Scientist: The target is S-adenosylmethionine decarboxylase proenzyme from a Chloroflexota bacterium: MTRRVIPTPYREKEREALVLGRHLLCEFWECDPQVLNSRRTLLTALRRAVRLSGGTLLGIKSHAFKPYGVSAVALLGESHMSIHTWPELGYAAVDVFTCGTTMDPYRGVEVLRHTLRAGRAIVREVERGPRVGEDG

The starting nanobody, numbered sequentially along its chain, is: QVKLQESGGGLVQPGGSLRLSCASSVPLSNLFYVGWYRQAPGKQRELVAGIIGYFYPSYADSVKGRFTISRDDAKNTVFLQMNSLTTEDTAVYYCNAELISGDDLINYWGQGTQVTVSS

The two are predicted to dock like this:
């Protein structure tokens, strides 16, 4: 199987402002349909992504849809990680939200991209709760 | 299993430039993370620059705008371009890679290459 690695668009923070959270919104295309439709594989991948990103897993809830697709949400001490899949399209929507500095959300996203064998990925970072001009 | 070999270190004057190379014994596409760390005498090893997968690089604040990490998959080589060097950049520079193995990340380190910035 030939793997194709596609650069992910990503905006660096050019500001030094502190924020309450970092939220990565991910579009994973050209994923392995068998992985996308496997609740067990996706739960294992979420647990691995939480651990390797430095997060603390509090619990996971998931659902396998008919005829295809899985949704799974991991609740973390640092916020959450979620995945929703469309195996028939080779597509997964992933988001990773972290409220602190102890977790690296990009590591979590990369674990999931690797597991899904995504051939194309778009990742955007959104700042949550920016604080500018307020007392600390 | 993964061998990393740094090169390109040396003595350079303040304001000068150096380009470090890190050759990998495996395709870079197999690696979860590649990065550069440095350790000055008497100090802890600190992150300089890194690339998770193929995301845009991240940099330590002290080198942002002066250093550029890049990867060349065809050459299996990671580079660190260092510009506008100061004496504070004097350190041994280490190449680091991480590989996913089962449920673990396995870290690999090069031997290090000395960078000395001195007039």
């Amino acid at each position: 199987m030939t793997r194709r690695v596609i650069p992910t668009p990503y905006r660096e923070k050019e500001r030094e402002a502190l924020v309450l959270g970092r939220h990565l919104l991910c579009e994973f295309w050209e994923c392995d349909p068998q992985v996308l439709n496997s609740r067990r594989t996706l739960l294992t991948a979420l647990r691995r992504a939480v651990r390797l990103s430095g997060g603390t897993l509090l619990g996971i809830k998931s659902h396998a849809f008919k005829p295809y697709g899985v949704s799974a949400v991991a609740l973390l001490g640092e916020s959450h990680m979620s995945i929703h899949t469309w195996p028939e399209l080779g597509y997964a929507a992933v988001d990773v939200f972290t409220c602190g500095t102890t977790m690296d959300p990009y590591r979590g996203v990369e674990v999931l991209r690797h597991t899904l064998r995504a051939g194309r990925a778009i990742v955007r970072e959104v700042e949550r709760g920016p604080r500018v001009g307020e007392d600390g | 299993q993964v061998k990393l070999q740094e090169s390109g270190g040396g003595l350079v004057q303040p304001g000068g430039s150096l380009r470090l190379s890190c050759a990998s014994s495996v395709p870079l596409s197999n690696l979860f993370y590649v990065g550069w760390y440095r350790q000055a005498p008497g100090k802890q090893r600190e992150l300089v620059a890194g690339i998770i997968g193929y995301f845009y690089p991240s940099y330590a604040d002290s080198v942002k705008g002066r250093f550029t990490i890049s990867r060349d998959d065809a050459k299996n080589t990671v580079f660190l371009q260092m510009n506008s060097l100061t004496t504070e950049d004097t350190a041994v520079y280490y190449c680091n890679a991480e590989l996913i193995s089962g449920d673990d990340l396995i870290n690999y380190w090069g031997q290090g290459t000395q960078v000395t910035v001195s007039s």

Colleague: All the structures and binding effects we discuss are computed predictions, not measurements.

Scientist: What does Y54M/P57F/I100V/D104Y do to the starting design?

Colleague: Predicted affinity stays about level, so the start remains the incumbent. In CDR3, V100 loses the isoleucine's packing on target H114, and Y104 gives up a salt bridge to target R51. Neither M54 nor F57 in CDR2 makes a steady contact. The pose shifts, with binder F55 trading its partners for target R113 and binder Y56 settling on target Y106, which may offset the losses.

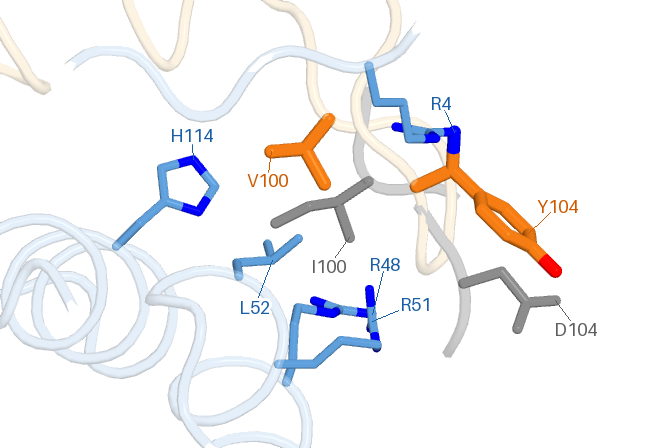
I100V and D104Y beside target R48, R51, L52 and H114, with old side chains gray, new ones orange and target residues blue. Dashes in these pictures mark polar contacts in a single prediction; the description keeps to bonds found in a majority of the models.

Scientist: How about F32L/G53R/Y54G/S58E?

Colleague: The modelled interaction gets much weaker, and no reliable pose emerges. F32 in CDR1 had packed against R107, E110 and V111 on a target helix, while the three CDR2 residues contributed little direct contact. Leucine may cover that helix poorly, or arginine may not fit where glycine sat, but the causes can't be separated.

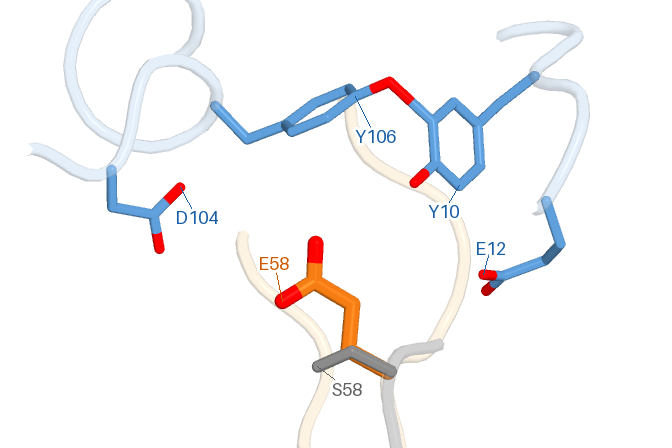
S58E, overlaid on the incumbent's pose, near target Y10, E12, D104 and Y106.

Scientist: And F32Y/Y33V/Y54W/S58T?

Colleague: This is expected to hurt badly, again leaving the binder's placement uncertain. Y33 and Y54 only grazed the target, and S58 had no steady partner. Tyrosine keeps the ring at binder position 32, but its hydroxyl could be awkward in a packed site. With three other mutations present, that is only a guess.

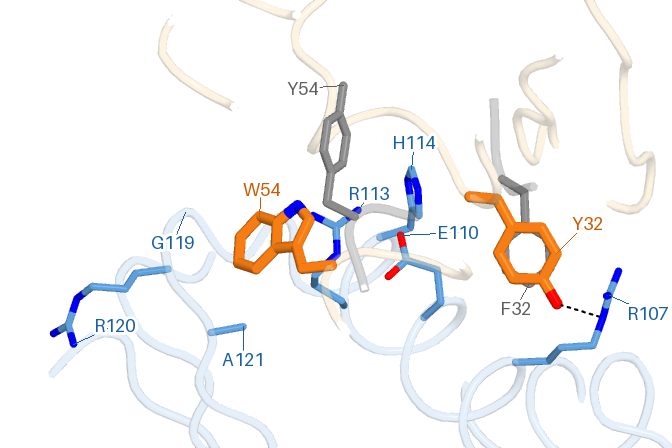
F32Y and Y54W with target residues including R107, E110, R113 and H114.

Scientist: What happens with Y54F/F55Y/S58Y/I100L?

Colleague: It is predicted to boost binding and becomes the incumbent. The pose shifts, and in CDR2, F54 packs on target R113, where the tyrosine had only brushed target V5. Y55 keeps the phenylalanine's packing on target Y106, V109, E110 and V123, and adds a hydrogen bond to E110. Y58 lightly touches target R107, and L100 preserves the contact with target H114. Tyrosine at 55 plausibly suits a greasy patch bordered by a carboxylate, though the gain belongs to the whole set.

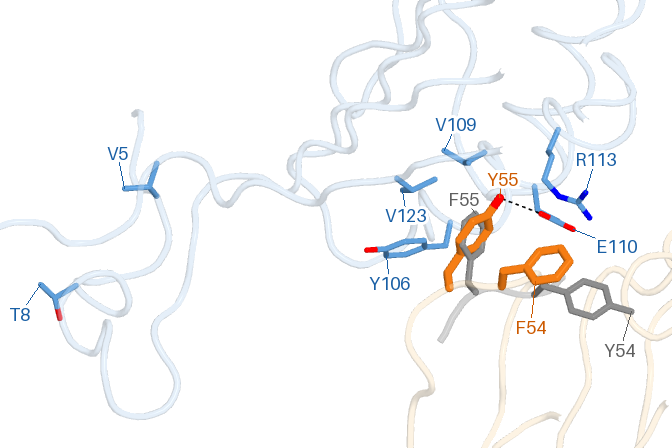
F55Y and Y54F with target Y106, V109, E110, R113 and V123.

Scientist: What about Y56K on its own?

Colleague: Predicted affinity rises, and the lysine is carried forward. Like the tyrosine, this CDR2 residue packs on target Y106, but in a shifted pose it also forms a salt bridge with E125 on a target strand. Lysine offers a hydrocarbon stem for packing and a charged tip for pairing, which apparently outweighs the like charge of nearby target R22.

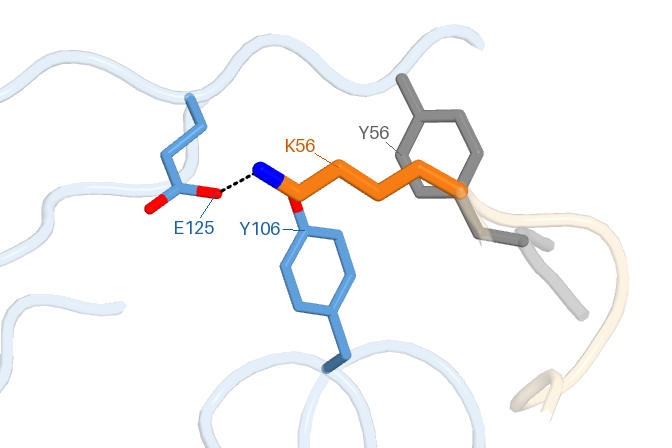
Y56K with target Y106 and E125.

Scientist: And S101A?

Colleague: Modelled binding is essentially unchanged, so the incumbent stays. The pose moves, but neither serine nor alanine at this CDR3 position has a steady target contact, so the hydroxyl seems dispensable.

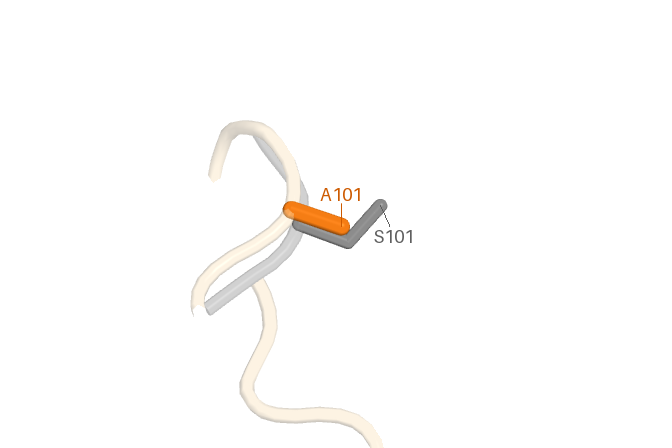
S101A, with no target residue close enough to be drawn.

Scientist: How does F54D/Y55M/G102Y/D103Y fare?

Colleague: It is predicted to destabilize the complex severely, with no dependable pose. CDR2 loses the ring that lay on target R113 and A121, along with Y55's ring and hydroxyl. In CDR3, D103 had a salt bridge to target R48 and a backbone hydrogen bond to target R51. Tyrosine cannot supply that charge, and replacing G102 may also strain the loop.

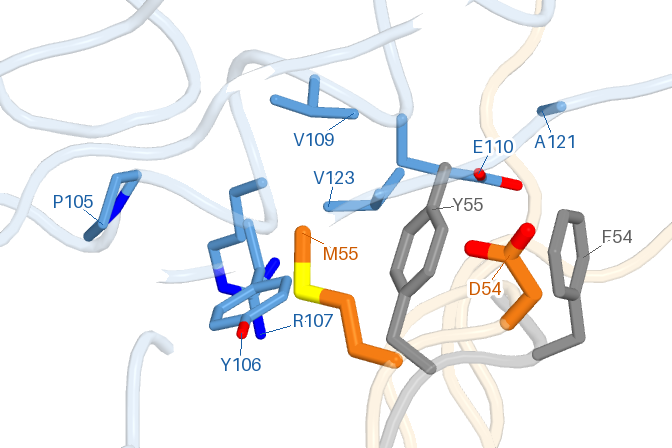
Y55M and F54D, overlaid on the incumbent's pose, near target Y106, V109, E110, A121 and V123.

Scientist: What comes of Y33S/V34A/S101A/D104T?

Colleague: The modelled interaction gets stronger, making this the incumbent. The contacts don't explain why. Y33 in CDR1 only grazed target R107, binder D104 had already lost its salt bridge to target R51, and none of the new residues touches the target steadily. Smaller side chains at 33 and 34 might help neighboring F32 settle, but that is speculation.

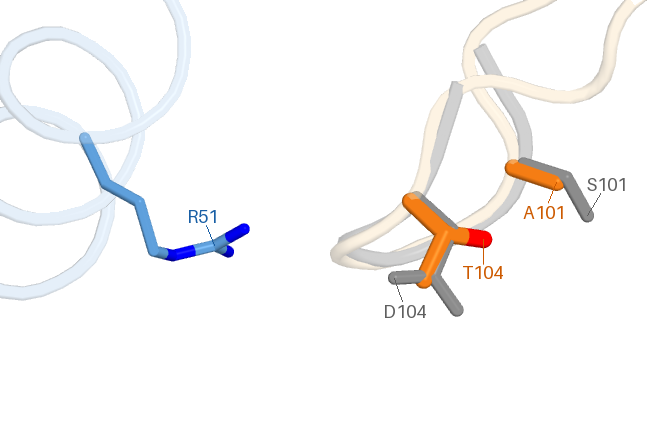
D104T and S101A with target R51.

Scientist: What about Y55G/Y58N/D103V/N107F?

Colleague: Predicted affinity falls sharply. Glycine strips away Y55's packing and hydrogen bond, leaving a faint touch on target Y106 in a shifted pose. V103 packs on target R48 but loses the salt bridge to it and the hydrogen bond to target R51. Binder positions 58 and 107 have no steady contact before or after, so the changes at 55 and 103 are the likelier causes.

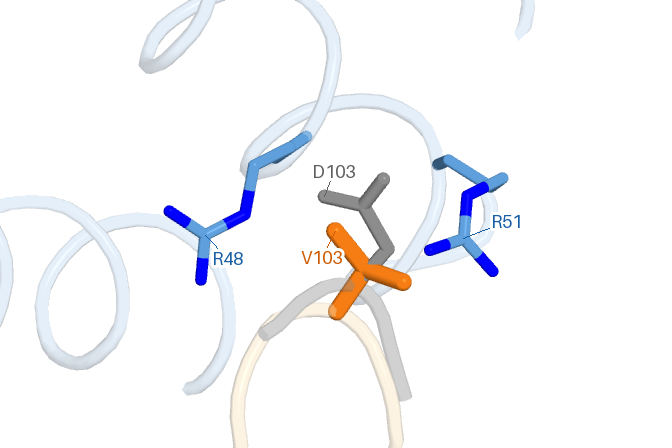
D103V with target R48 and R51.

Scientist: And E98Y alone?

Colleague: That is predicted to diminish binding greatly, and the binder no longer finds a convincing pose. E98, at the base of CDR3, formed a salt bridge with target R107, the arginine that binder F32 and I52 also pack against. This position clearly matters in the model, probably because tyrosine removes the charge pairing, though its bulk may also interfere.

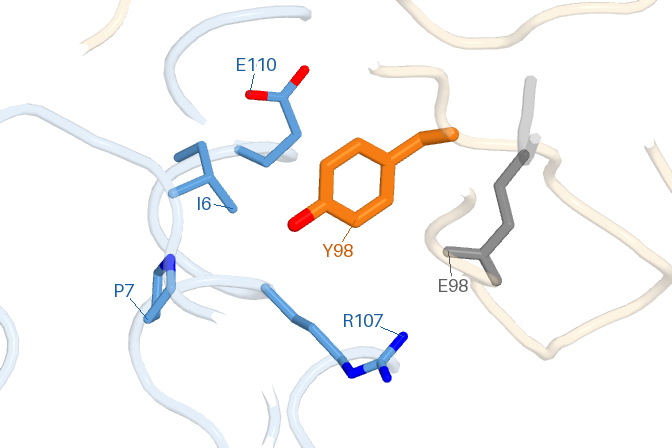
E98Y with target I6, P7, R107 and E110.

Scientist: What does N30P/L31F/F32I/L105F do?

Colleague: The modelled interaction weakens a great deal. In CDR1, positions 30 and 31 still only skim the target, while I32 keeps target E110 but loses R107 and V111. In CDR3, F105 retains target L52 and adds R107, and L100 gains target V111. However, binder I52 comes off target R107 and E110, and Y55 off target V109. The new contacts seem a poor substitute for the packing around F32.

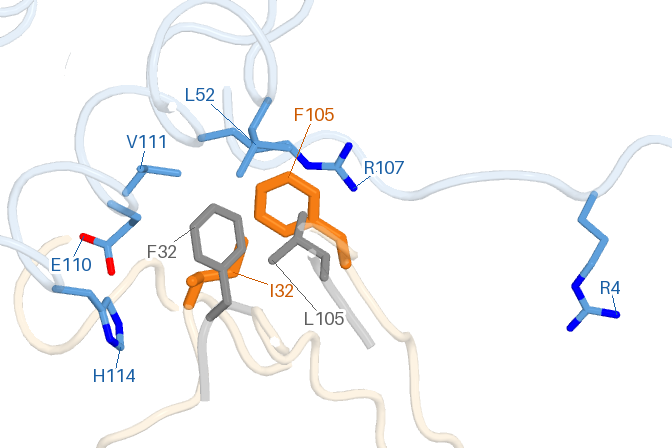
F32I and L105F with target L52, R107, E110, V111 and H114.

Scientist: How about S29Y/L31F/Y55A/K56G?

Colleague: It is expected to hurt heavily, and no trustworthy pose remains. S29 and L31 in CDR1 had only glancing contacts around target H114. Alanine and glycine are too small to replace the packing of Y55 and K56, and their side chains cannot bond to target E110 or E125. I suspect those losses, although the larger CDR1 residues could contribute.

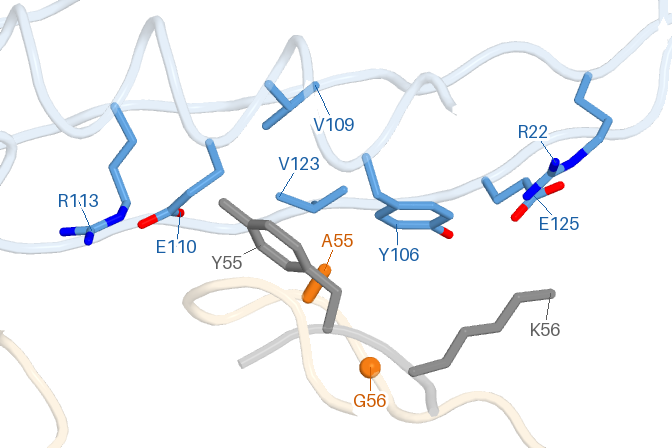
Y55A and K56G with target residues including Y106, V109, E110, V123 and E125.

Scientist: What happens with F54S?

Colleague: Predicted affinity holds about steady, and the incumbent keeps its phenylalanine. Serine loses the packing on target R113 and A121 and makes no steady contact of its own. That ring therefore seems to add little, which suggests the earlier gain that included Y54F came from elsewhere.

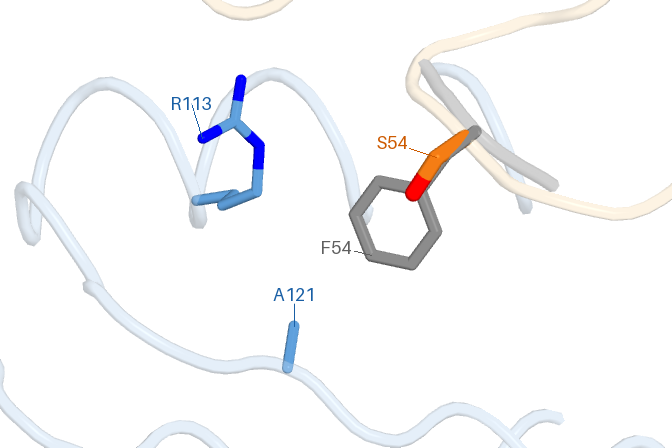
F54S with target R113 and A121.

Scientist: And I52L/G53I/Y58D/L105D?

Colleague: The complex is predicted to be far less stable, with no well-defined pose. I52 in CDR2 had packed on target Y106, R107 and E110, and leucine branches differently. Isoleucine at 53 adds bulk close to target E110, and D105 puts a charge where leucine met the nonpolar target L52. Any of these could be responsible, while Y58 had no steady contact to lose.

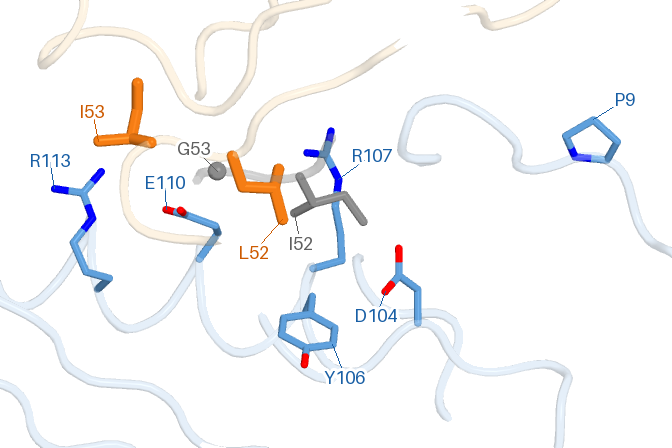
I52L and G53I with target residues including Y106, R107, E110 and R113.

Scientist: What about Y55L/K56V/Y58F/L100M?

Colleague: Predicted affinity drops steeply. The pose shifts, L55 packs only on target Y106, and V56 loses both the packing and the salt bridge of the lysine. F58 stays without a partner. M100 adds target L52 and V111 to its contact with H114, but that apparently cannot make up for the losses in CDR2.

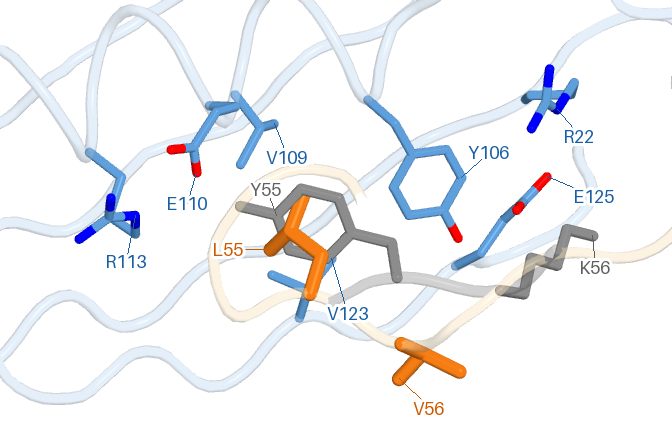
Y55L and K56V with target residues including Y106, V109, E110, V123 and E125.

Scientist: How does F54Y/Y55F/K56Y/Y58T fare?

Colleague: It is predicted to diminish binding. Positions 54 to 56 return to their starting residues, and the pose shifts. Y54 now packs on target V5, and Y56 on target T8 and R11, while T58 has no steady contact. F55 keeps target Y106, V109 and V123 and gains T8. The hydrogen bond to target E110 and the salt bridge to E125 are gone, which probably accounts for the decline.

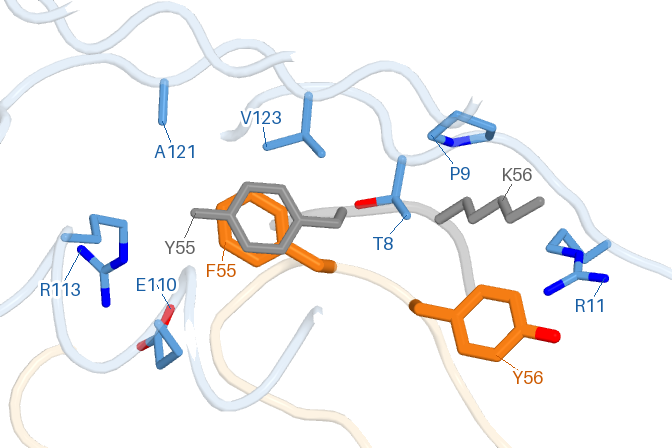
Y55F and K56Y with target residues including T8, R11, E110 and V123.

Scientist: Which design comes out best overall?

Colleague: The incumbent carrying Y33S/V34A/Y54F/F55Y/Y56K/S58Y/I100L/S101A/D104T. Its predicted binding is far stronger than the start's, and its interface is modelled with confidence: QVKLQESGGGLVQPGGSLRLSCASSVPLSNLFSAGWYRQAPGKQRELVAGIIGFYKPYYADSVKGRFTISRDDAKNTVFLQMNSLTTEDTAVYYCNAELLAGDTLINYWGQGTQVTVSS

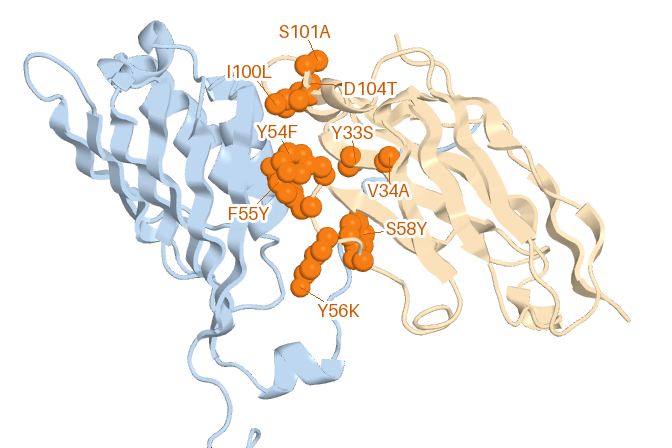
The whole final complex, with the target pale blue, the binder pale orange and side chains that differ from the start as orange spheres.

Scientist: So what does this target want from a binder?

Colleague: The predictions favor close packing along the target helix from Y106 to H114, supported by matched charges. Binder F32 and I52 cover the area around target R107 and E110, and a nonpolar residue such as L100 meets H114. Position 55 favors an aromatic ring, preferably tyrosine, which can also hydrogen bond to target E110.

Single mutations give the clearest evidence, favoring glutamate at binder 98 for target R107 and lysine at 56 for target E125. On the target helix carrying R48, R51 and L52, the model pairs R48 with binder D103 and the backbone of G102, and L52 with binder L105. Binder positions 54 and 101 tolerate small residues, and 104 need not be acidic.

The predictions argue against giving up the charges at 56, 98 or 103, shrinking 55, replacing F32, adding bulk at glycines 53 and 102, or charging 105. Apart from 56 and 98, those warnings rest on combined mutations, so they are less certain for any one position.